# Substitutions in a minibinder against an Atribacteria host attachment protein

The starting design is a helical, 90-residue minibinder that adopts no reliable pose on its target, a host attachment protein from an Atribacteria bacterium (possibly a single domain of it). All structures and outcomes here are computed predictions, and none comes from an assay.

Target sequence: MEKLFGLWVDHEKAIIVSLIDGSHKVTNVESDIEGRFRLKGGSRSNTPWGIQSATSESKRDFRYIKHLNIYFQHIIDLLKDAKQIYIFGPGEAKFELKKKIEKNNILLDKISDIETTDKLTEPQIVAKVKKYFEEE

Starting design: SEERRRAVRLLEEIKRLKERAVEVVKRDPEEAKRLLDEIERVAEGLDEGTMVQIEVAAQKAKRVINAGDYDKAVRAAERGVRRAERYMAQ

Predicted structure:
């Protein structure tokens, strides 16, 4: 019943590997953030109404944060039976997820390690998780 | 900058504490755990990403010391410092 979880996570997706009784399962969780909240062009002009533009970006930031929290909560729901959690990935998403996990009293002490990595393929992620828990 | 110099000083203090914890862990695991607690306190002065590398490693080291696996505790502490150094250098 107790599961060992390893996951690769960034702001676009999480690849969650659960290990139980000598087998593994991979679950993918995607945020729909990348296409909805990407700001492209970098074309902010020096205009007297830059305050209006900043307000529009604040509303997008609220929606971005709300979608990010839904994404992280989905990941946390999949981790509910965890005995140990090994988190890795690029950038800041893993630290943001760690903070949200730590607000969950059931999962608070289950994070056994956190590691910065580059983008990995799914087979590499599975292998990394298996190796990590073999060495525990 | 003053902020970067402070961060470098804090990481060097953490490394000294880690070396001392590694040296004593087999003969005095309670002292090693006290040194790991001090490492976590010093790490609070670092940026969040760097601090988290230290915090998670120190907490793991304390758990495995309680289980009597001192070699794993040393590896966890050394890995945490290396990861923190890499993160801070980015």
């Amino acid at each position: 019943m107790e599961k060992l979880f390893g996951l690769w996570v960034d702001h676009e997706k999480a690849i969650i590997v659960s290990l139980i009784d000598g087998s593994h399962k991979v679950t993918n969780v995607e945020s729909d953030i990348e296409g909805r909240f990407r700001l492209k062009g970098g074309s902010r002009s020096n205009t007297p109404w830059g305050i209006q533009s900043a307000t529009s970006e604040s509303k997008r930031d609220f929606r971005y944060i709300k979608h990010l929290n839904i994404y992280f909560q989905h990941i946390i729901d999949l981790l509910k039976d965890a005995k140990q959690i090994y988190i890795f990935g690029p950038g800041e998403a893993k630290f943001e997820l760690k903070k949200k996990i730590e607000k969950n009293n059931i999962l608070l002490d289950k994070i056994s390690d956190i590691e910065t990595t580059d983008k990995l393929t799914e087979p590499q992620i599975v292998a990394k998780v298996k190796k990590y828990f073999e060495e525990e | 900058s003053e902020e970067r110099r402070r961060a470098v000083r804090l990481l060097e203090e953490i490394k000294r504490l880690k070396e001392r914890a590694v040296e004593v862990v087999k003969r005095d695991p309670e002292e090693a755990k006290r040194l790991l607690d001090e490492i976590e306190r010093v790490a609070e002065g670092l940026d969040e990403g760097t601090m988290v590398q230290i915090e998670v490693a120190a907490q793991k080291a304390k758990r495995v010391i309680n289980a009597g696996d001192y070699d794993k505790a040393v590896r966890a502490a050394e890995r945490g410092v290396r990861r923190a150094e890499r993160y801070m250098a980015q």

Each mutant is made from the running best and compared with it. Substituted residues always belong to the binder.

## 1. R63K + R79V

Arg63 lies in helix 3 and Arg79 in helix 4, and without a pose neither has identifiable partners. The pair is predicted to be deleterious. The mutant also fails to settle on the target, so contacts offer no explanation.

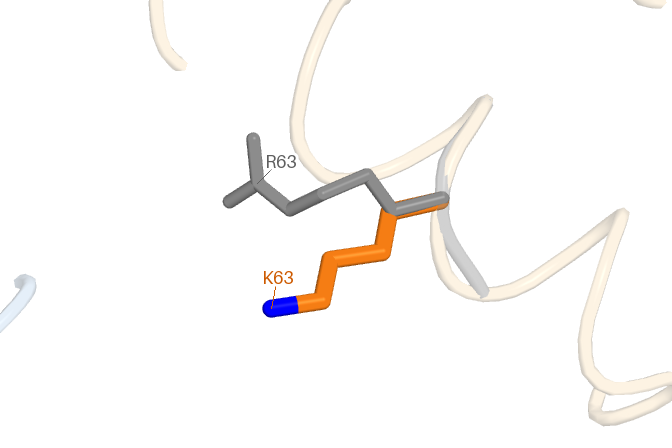
R63K, with the old binder overlaid on the new pose and no target residue near enough to draw; close-ups show old side chains in gray, new ones in orange and target residues in blue. Each close-up shows one of several predicted models, with close polar atoms joined by dashes; the text goes by what most predictions agree on, which may be fewer bonds.

## 2. V56A

Val56, in helix 3, likewise has no assignable contacts. The alanine mutant is inferior by the score. Its placement remains uncertain, leaving the cost of the smaller side chain unexplained.

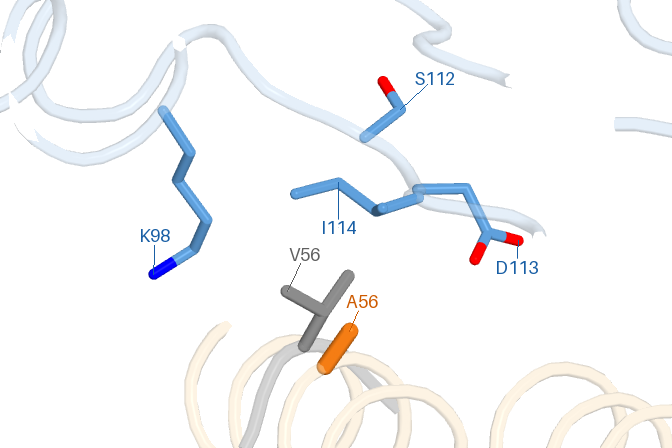
V56A with target residues Lys98, Ser112, Asp113 and Ile114.

## 3. V52E

Val52 is another helix 3 residue with no known partners. Glutamate here is predicted to be beneficial and is carried forward. A defined pose appears, with Glu52 lying against target Phe95 and Lys98. The longer, acidic side chain plausibly suits a patch that pairs an aromatic ring with a positive charge.

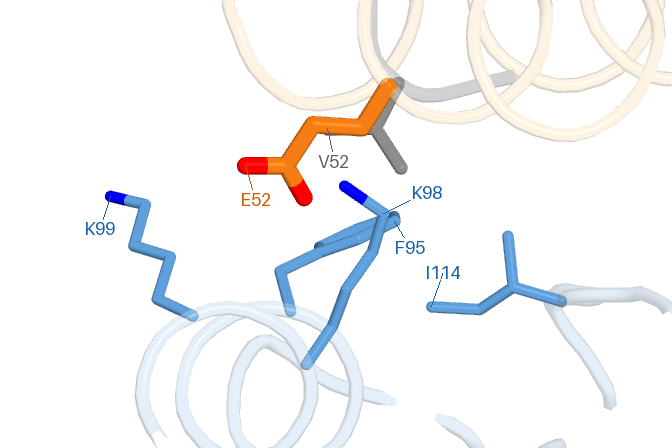
V52E with target residues Phe95, Lys98, Lys99 and Ile114.

## 4. R75H

Arg75, in helix 4, makes no persistent contact with the target. By the score, histidine is inferior. The pose becomes unreliable, which direct contacts do not explain, though the lost positive charge may matter.

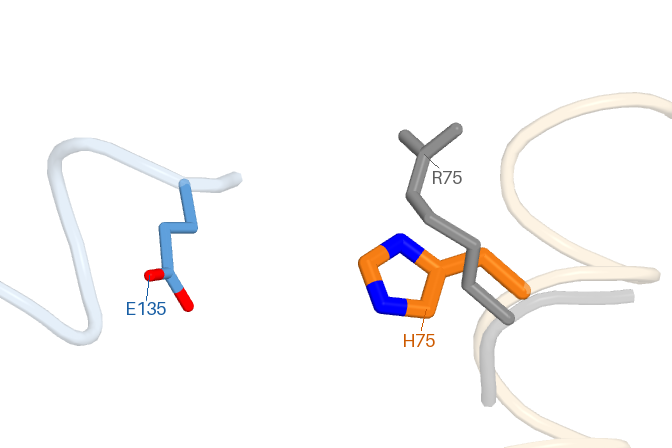
R75H with target residue Glu135.

## 5. K60H

Lys60, in helix 3, rests on target Ser112, hydrogen-bonds to Ser112 and Tyr132, and forms a salt bridge with Glu136. The substitution is predicted to be strongly beneficial and joins the running best.

His60 stays against Ser112 and hydrogen-bonds to Glu136. Binder Gln53 and Arg75 gain hydrogen bonds to the backbones of target Thr116 and Glu135 respectively, and binder Lys72 meets Glu136. Binder Glu52 loses Lys98, and binder Tyr87 loses Phe95. The shorter side chain may let both helices seat better.

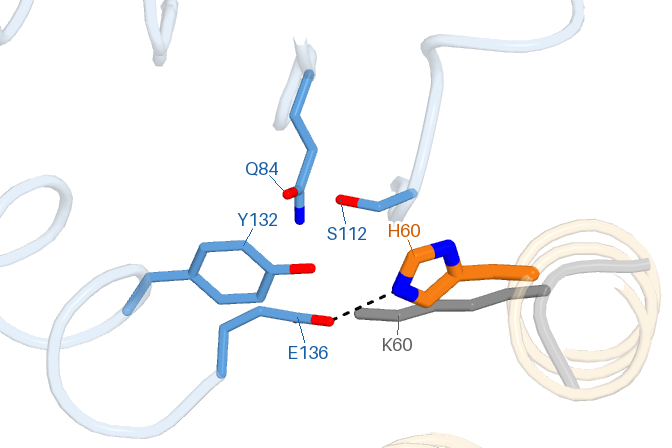
K60H with target residues Gln84, Ser112, Tyr132 and Glu136.

## 6. E55Q + R63Y

In helix 3, Glu55 forms a salt bridge with target Lys98, while Arg63 lies on target Asp109 and hydrogen-bonds to the backbones of Asp109 and Ile111. This mutant is far inferior by the score. It has no dependable pose, possibly because tyrosine cannot reproduce arginine's several hydrogen bonds, although the lost charge at 55 may contribute.

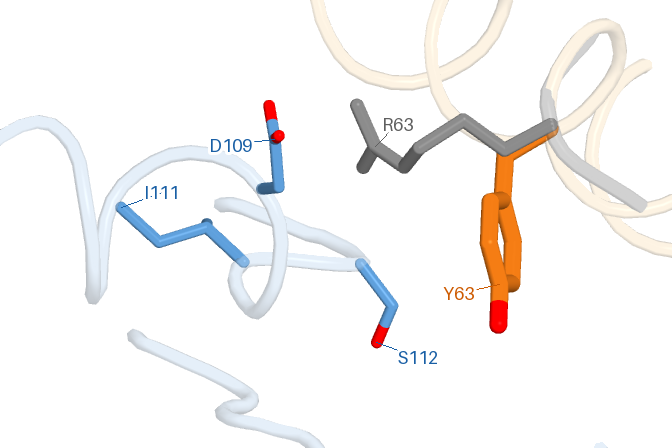
R63Y overlaid on the earlier pose, with target residues Asp109, Ile111 and Ser112.

## 7. V56A + Y87H

Val56 now nestles among target Lys98, Ile111, Asp113 and Ile114, and Tyr87, in helix 4, touches target Thr116. Together the substitutions are predicted to be deleterious. His87 keeps its contact and binder Gln53 reaches target Glu115, but Ala56 only grazes Lys98, Ser112 and Ile114. Lost packing at 56 is the likelier cause, since V56A also does worse alone.

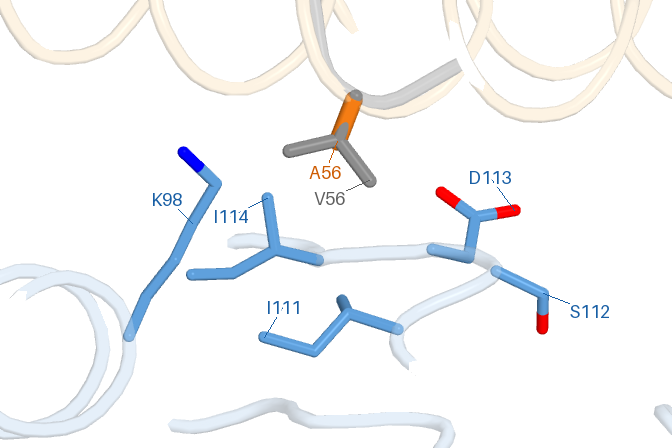
V56A with target residues Lys98, Ile111, Ser112, Asp113 and Ile114.

## 8. R63H + R86Q

Arg63 holds the backbones of target Asp109 and Ile111, and Arg86, in helix 4, pairs with target Glu115. The score rates the mutant inferior. His63 only brushes Asp109, and Gln86 has no lasting partner. Some packing is gained elsewhere, but binder Gln53 and His60 lose their hydrogen bonds. Both replacements probably lack the reach and charge for these acidic sites.

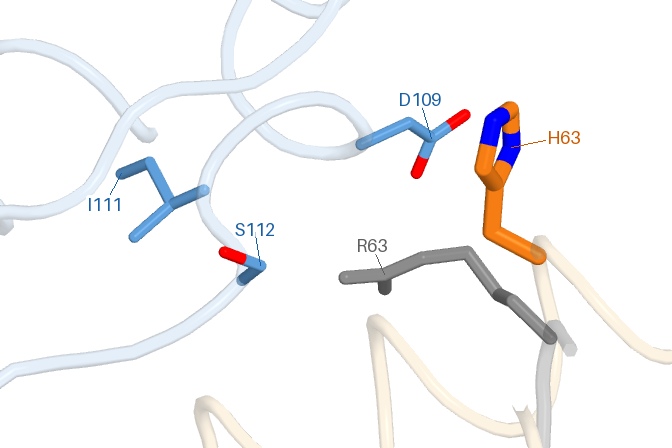
R63H with target residues Asp109, Ile111 and Ser112.

## 9. R79V

Arg79 forms salt bridges with target Asp113 and Glu136, and both packs against and hydrogen-bonds to Tyr132. Valine is predicted to be strongly deleterious. No reliable pose survives this single substitution. A short, nonpolar side chain cannot link the two acids, which suggests that Arg79 anchors helix 4.

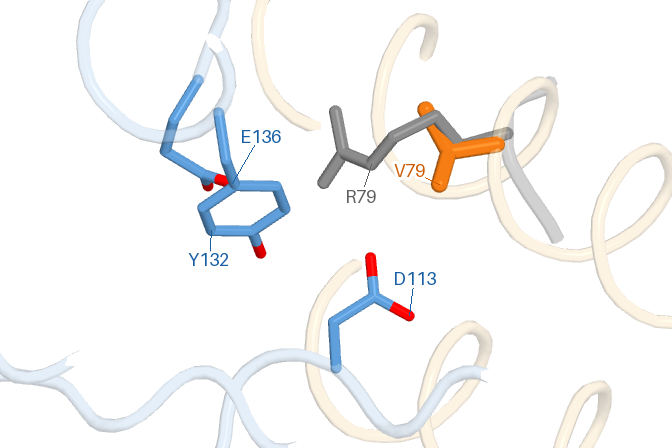
R79V overlaid on the earlier pose, with target residues Asp113, Tyr132 and Glu136.

## 10. E55D + R75Q

Glu55 pairs with target Lys98, and Arg75 hydrogen-bonds to the backbones of target Glu135 and Glu136. The result is far inferior by the score. Asp55 makes no consistent contact, and Gln75 merely skims the two glutamates. Both side chains may be too short, and their effects cannot be separated.

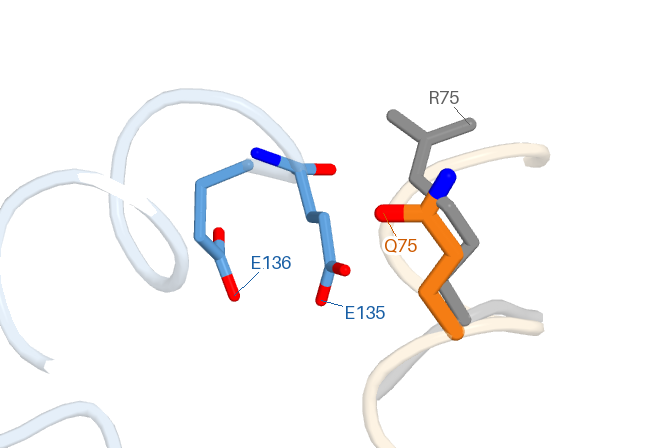
R75Q with target residues Glu135 and Glu136.

## 11. R16K + Q53R

Arg16, in helix 1, has no regular target contact. Gln53, in helix 3, lies on target Phe95 and Ile114 and hydrogen-bonds to the Thr116 backbone. The combination is predicted to be strongly deleterious. The binder no longer docks reliably. Position 53 is the likelier source, as a long, charged arginine may fit poorly against this partly hydrophobic patch.

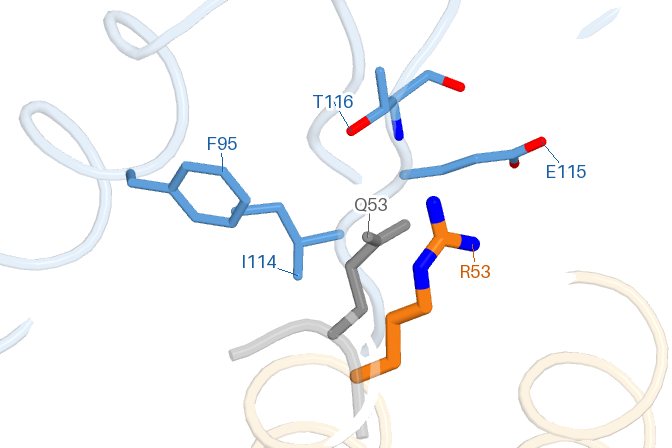
Q53R with target residues Phe95, Ile114, Glu115 and Thr116.

## 12. Q53Y + R75I + R86K

Gln53 touches target Phe95, Ile114 and Thr116, Arg75 holds the backbones of target Glu135 and Glu136, and Arg86 pairs with target Glu115. By the score, the triple mutant is far inferior.

Tyr53 keeps the glutamine's contacts, adding packing on Glu115 and another hydrogen bond to Thr116. However, Ile75 scarcely reaches Glu135, Lys86 has no stable partner, and binder Val56 loses target Ile111. Losing the arginines may outweigh the added contacts, though tyrosine is not tested alone.

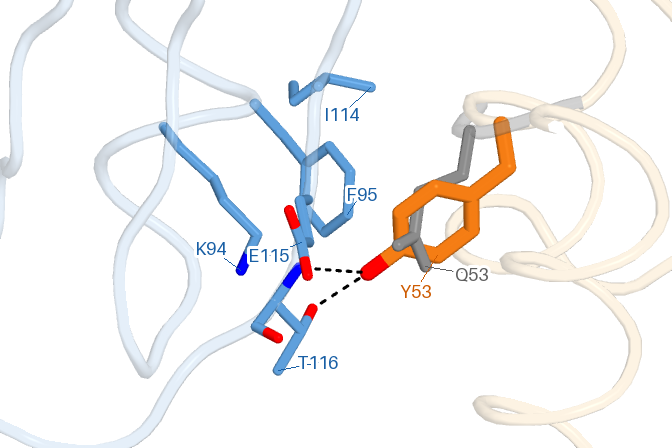
Q53Y with target residues Lys94, Phe95, Ile114, Glu115 and Thr116.

## 13. K72E + R75E

In helix 4, Lys72 rests on target Glu136, and Arg75 bonds to the backbone there and at Glu135. Reversing both charges is predicted to be strongly deleterious. The pose is lost, probably because the new glutamates repel the acidic end of the target chain.

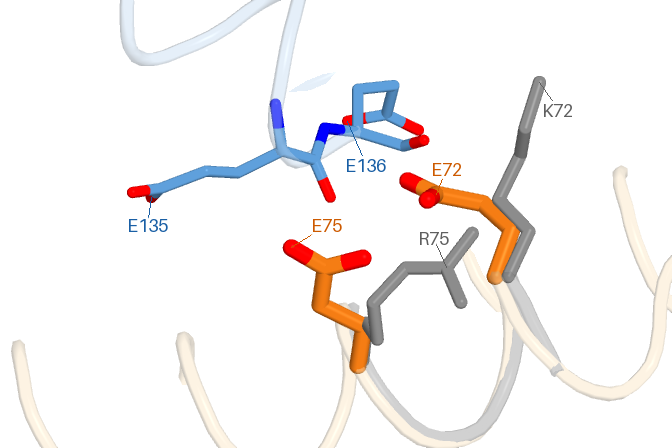
K72E + R75E overlaid on the earlier pose, with target residues Glu135 and Glu136.

## 14. I54V + Y87L

Ile54, in helix 3, has no sustained target contact, while Tyr87 touches target Thr116. This mutant is superior by the score and becomes the running best.

Neither new residue steadily touches the target. Binder Gln53 gains packing on Glu115 and another hydrogen bond to Thr116, and binder Lys72 bonds to target Gln84. Binder Glu48 and Glu55 lose their salt bridges to target Lys99 and Lys98, and Val56 loses target Ile111. The benefit may come indirectly, from a shift in how the helices sit.

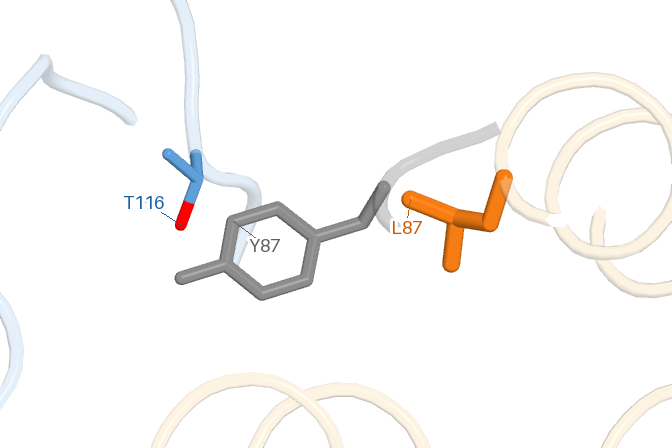
Y87L with target residue Thr116.

## 15. R75E + R79P + R86K

Arg75 bonds to the backbones of target Glu135 and Glu136, Arg79 lies on Tyr132 and pairs with Glu136, and Arg86 only brushes target Glu115. The set is predicted to be strongly deleterious. No credible pose remains. Likely causes are charge repulsion at 75, the lost anchor at 79, and distortion of helix 4 by proline.

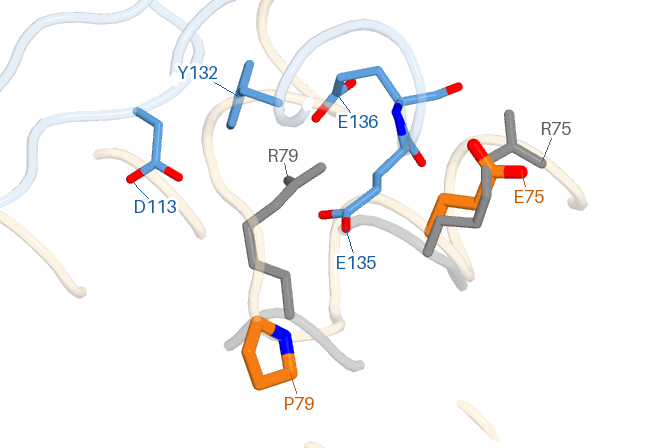
R75E + R79P overlaid on the earlier pose, with target residues Asp113, Tyr132, Glu135 and Glu136.

## 16. E48A + A57M + A76V

Glu48 in helix 3 and Ala76 in helix 4 have no persistent target contacts, and Ala57 in helix 3 grazes target Ser112. The mutant is superior by the score, and all three substitutions are kept.

Met57 packs against target Asp113, Val76 lightly touches target Glu136, and Ala48 remains without a partner. Binder Val56 regains target Ile111, and Arg86 again pairs with target Glu115. The larger side chains may fill gaps, but no single substitution can be credited.

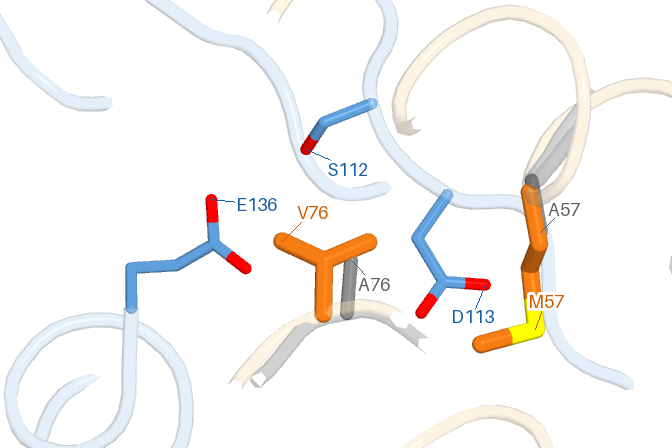
A57M + A76V with target residues Ser112, Asp113 and Glu136.

## The final design and what the target wants

Mutant 16 is the overall best, carrying E48A + V52E + I54V + A57M + K60H + A76V + Y87L. It is far superior to the start by the score, and its interface is predicted with confidence.

Final design: SEERRRAVRLLEEIKRLKERAVEVVKRDPEEAKRLLDEIERVAEGLDAGTMEQVEVMAQHAKRVINAGDYDKAVRVAERGVRRAERLMAQ

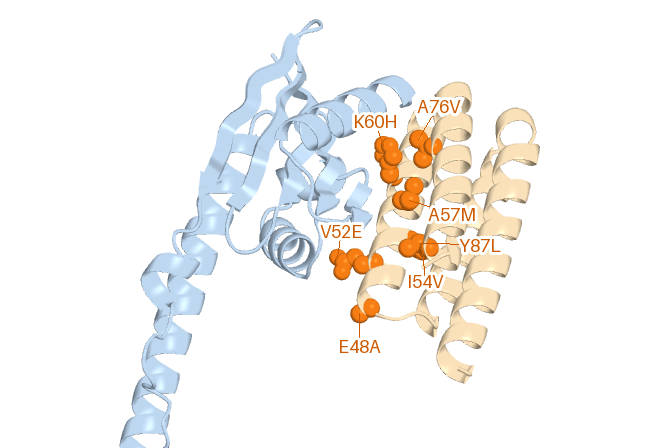
The final complex, with the target in pale blue, the binder in pale orange and side chains that differ from the start as orange spheres.

On binder helix 3, the predictions favor close packing and polar groups that reach the target backbone. Glutamate at 52 meets target Phe95 and Lys98, despite the like charge of nearby Glu102. Gln53, Val56 and Met57 cover the target strand from Asp113 to Thr116, with Val56 also reaching Ile111. Histidine is favored over lysine at 60, beside target Ser112 and Glu136, and arginine at 63 holds the backbone of target Asp109 and Ile111.

On helix 4, the predictions favor long, positively charged side chains. Binder Lys72, Arg75, Arg79 and Arg82 engage target Glu135 and Glu136, while Arg83 and Arg86 serve the acidic pair Asp113 and Glu115. Support is clearest for Arg79, whereas Arg82 and Arg83 are never varied.

The predictions argue against shrinking Val56 to alanine and against replacing Arg75 or Arg79 with shorter, uncharged residues. On evidence from combined substitutions only, they also disfavor acids at 72 and 75, arginine at 53, proline at 79 and the loss of arginine at 63.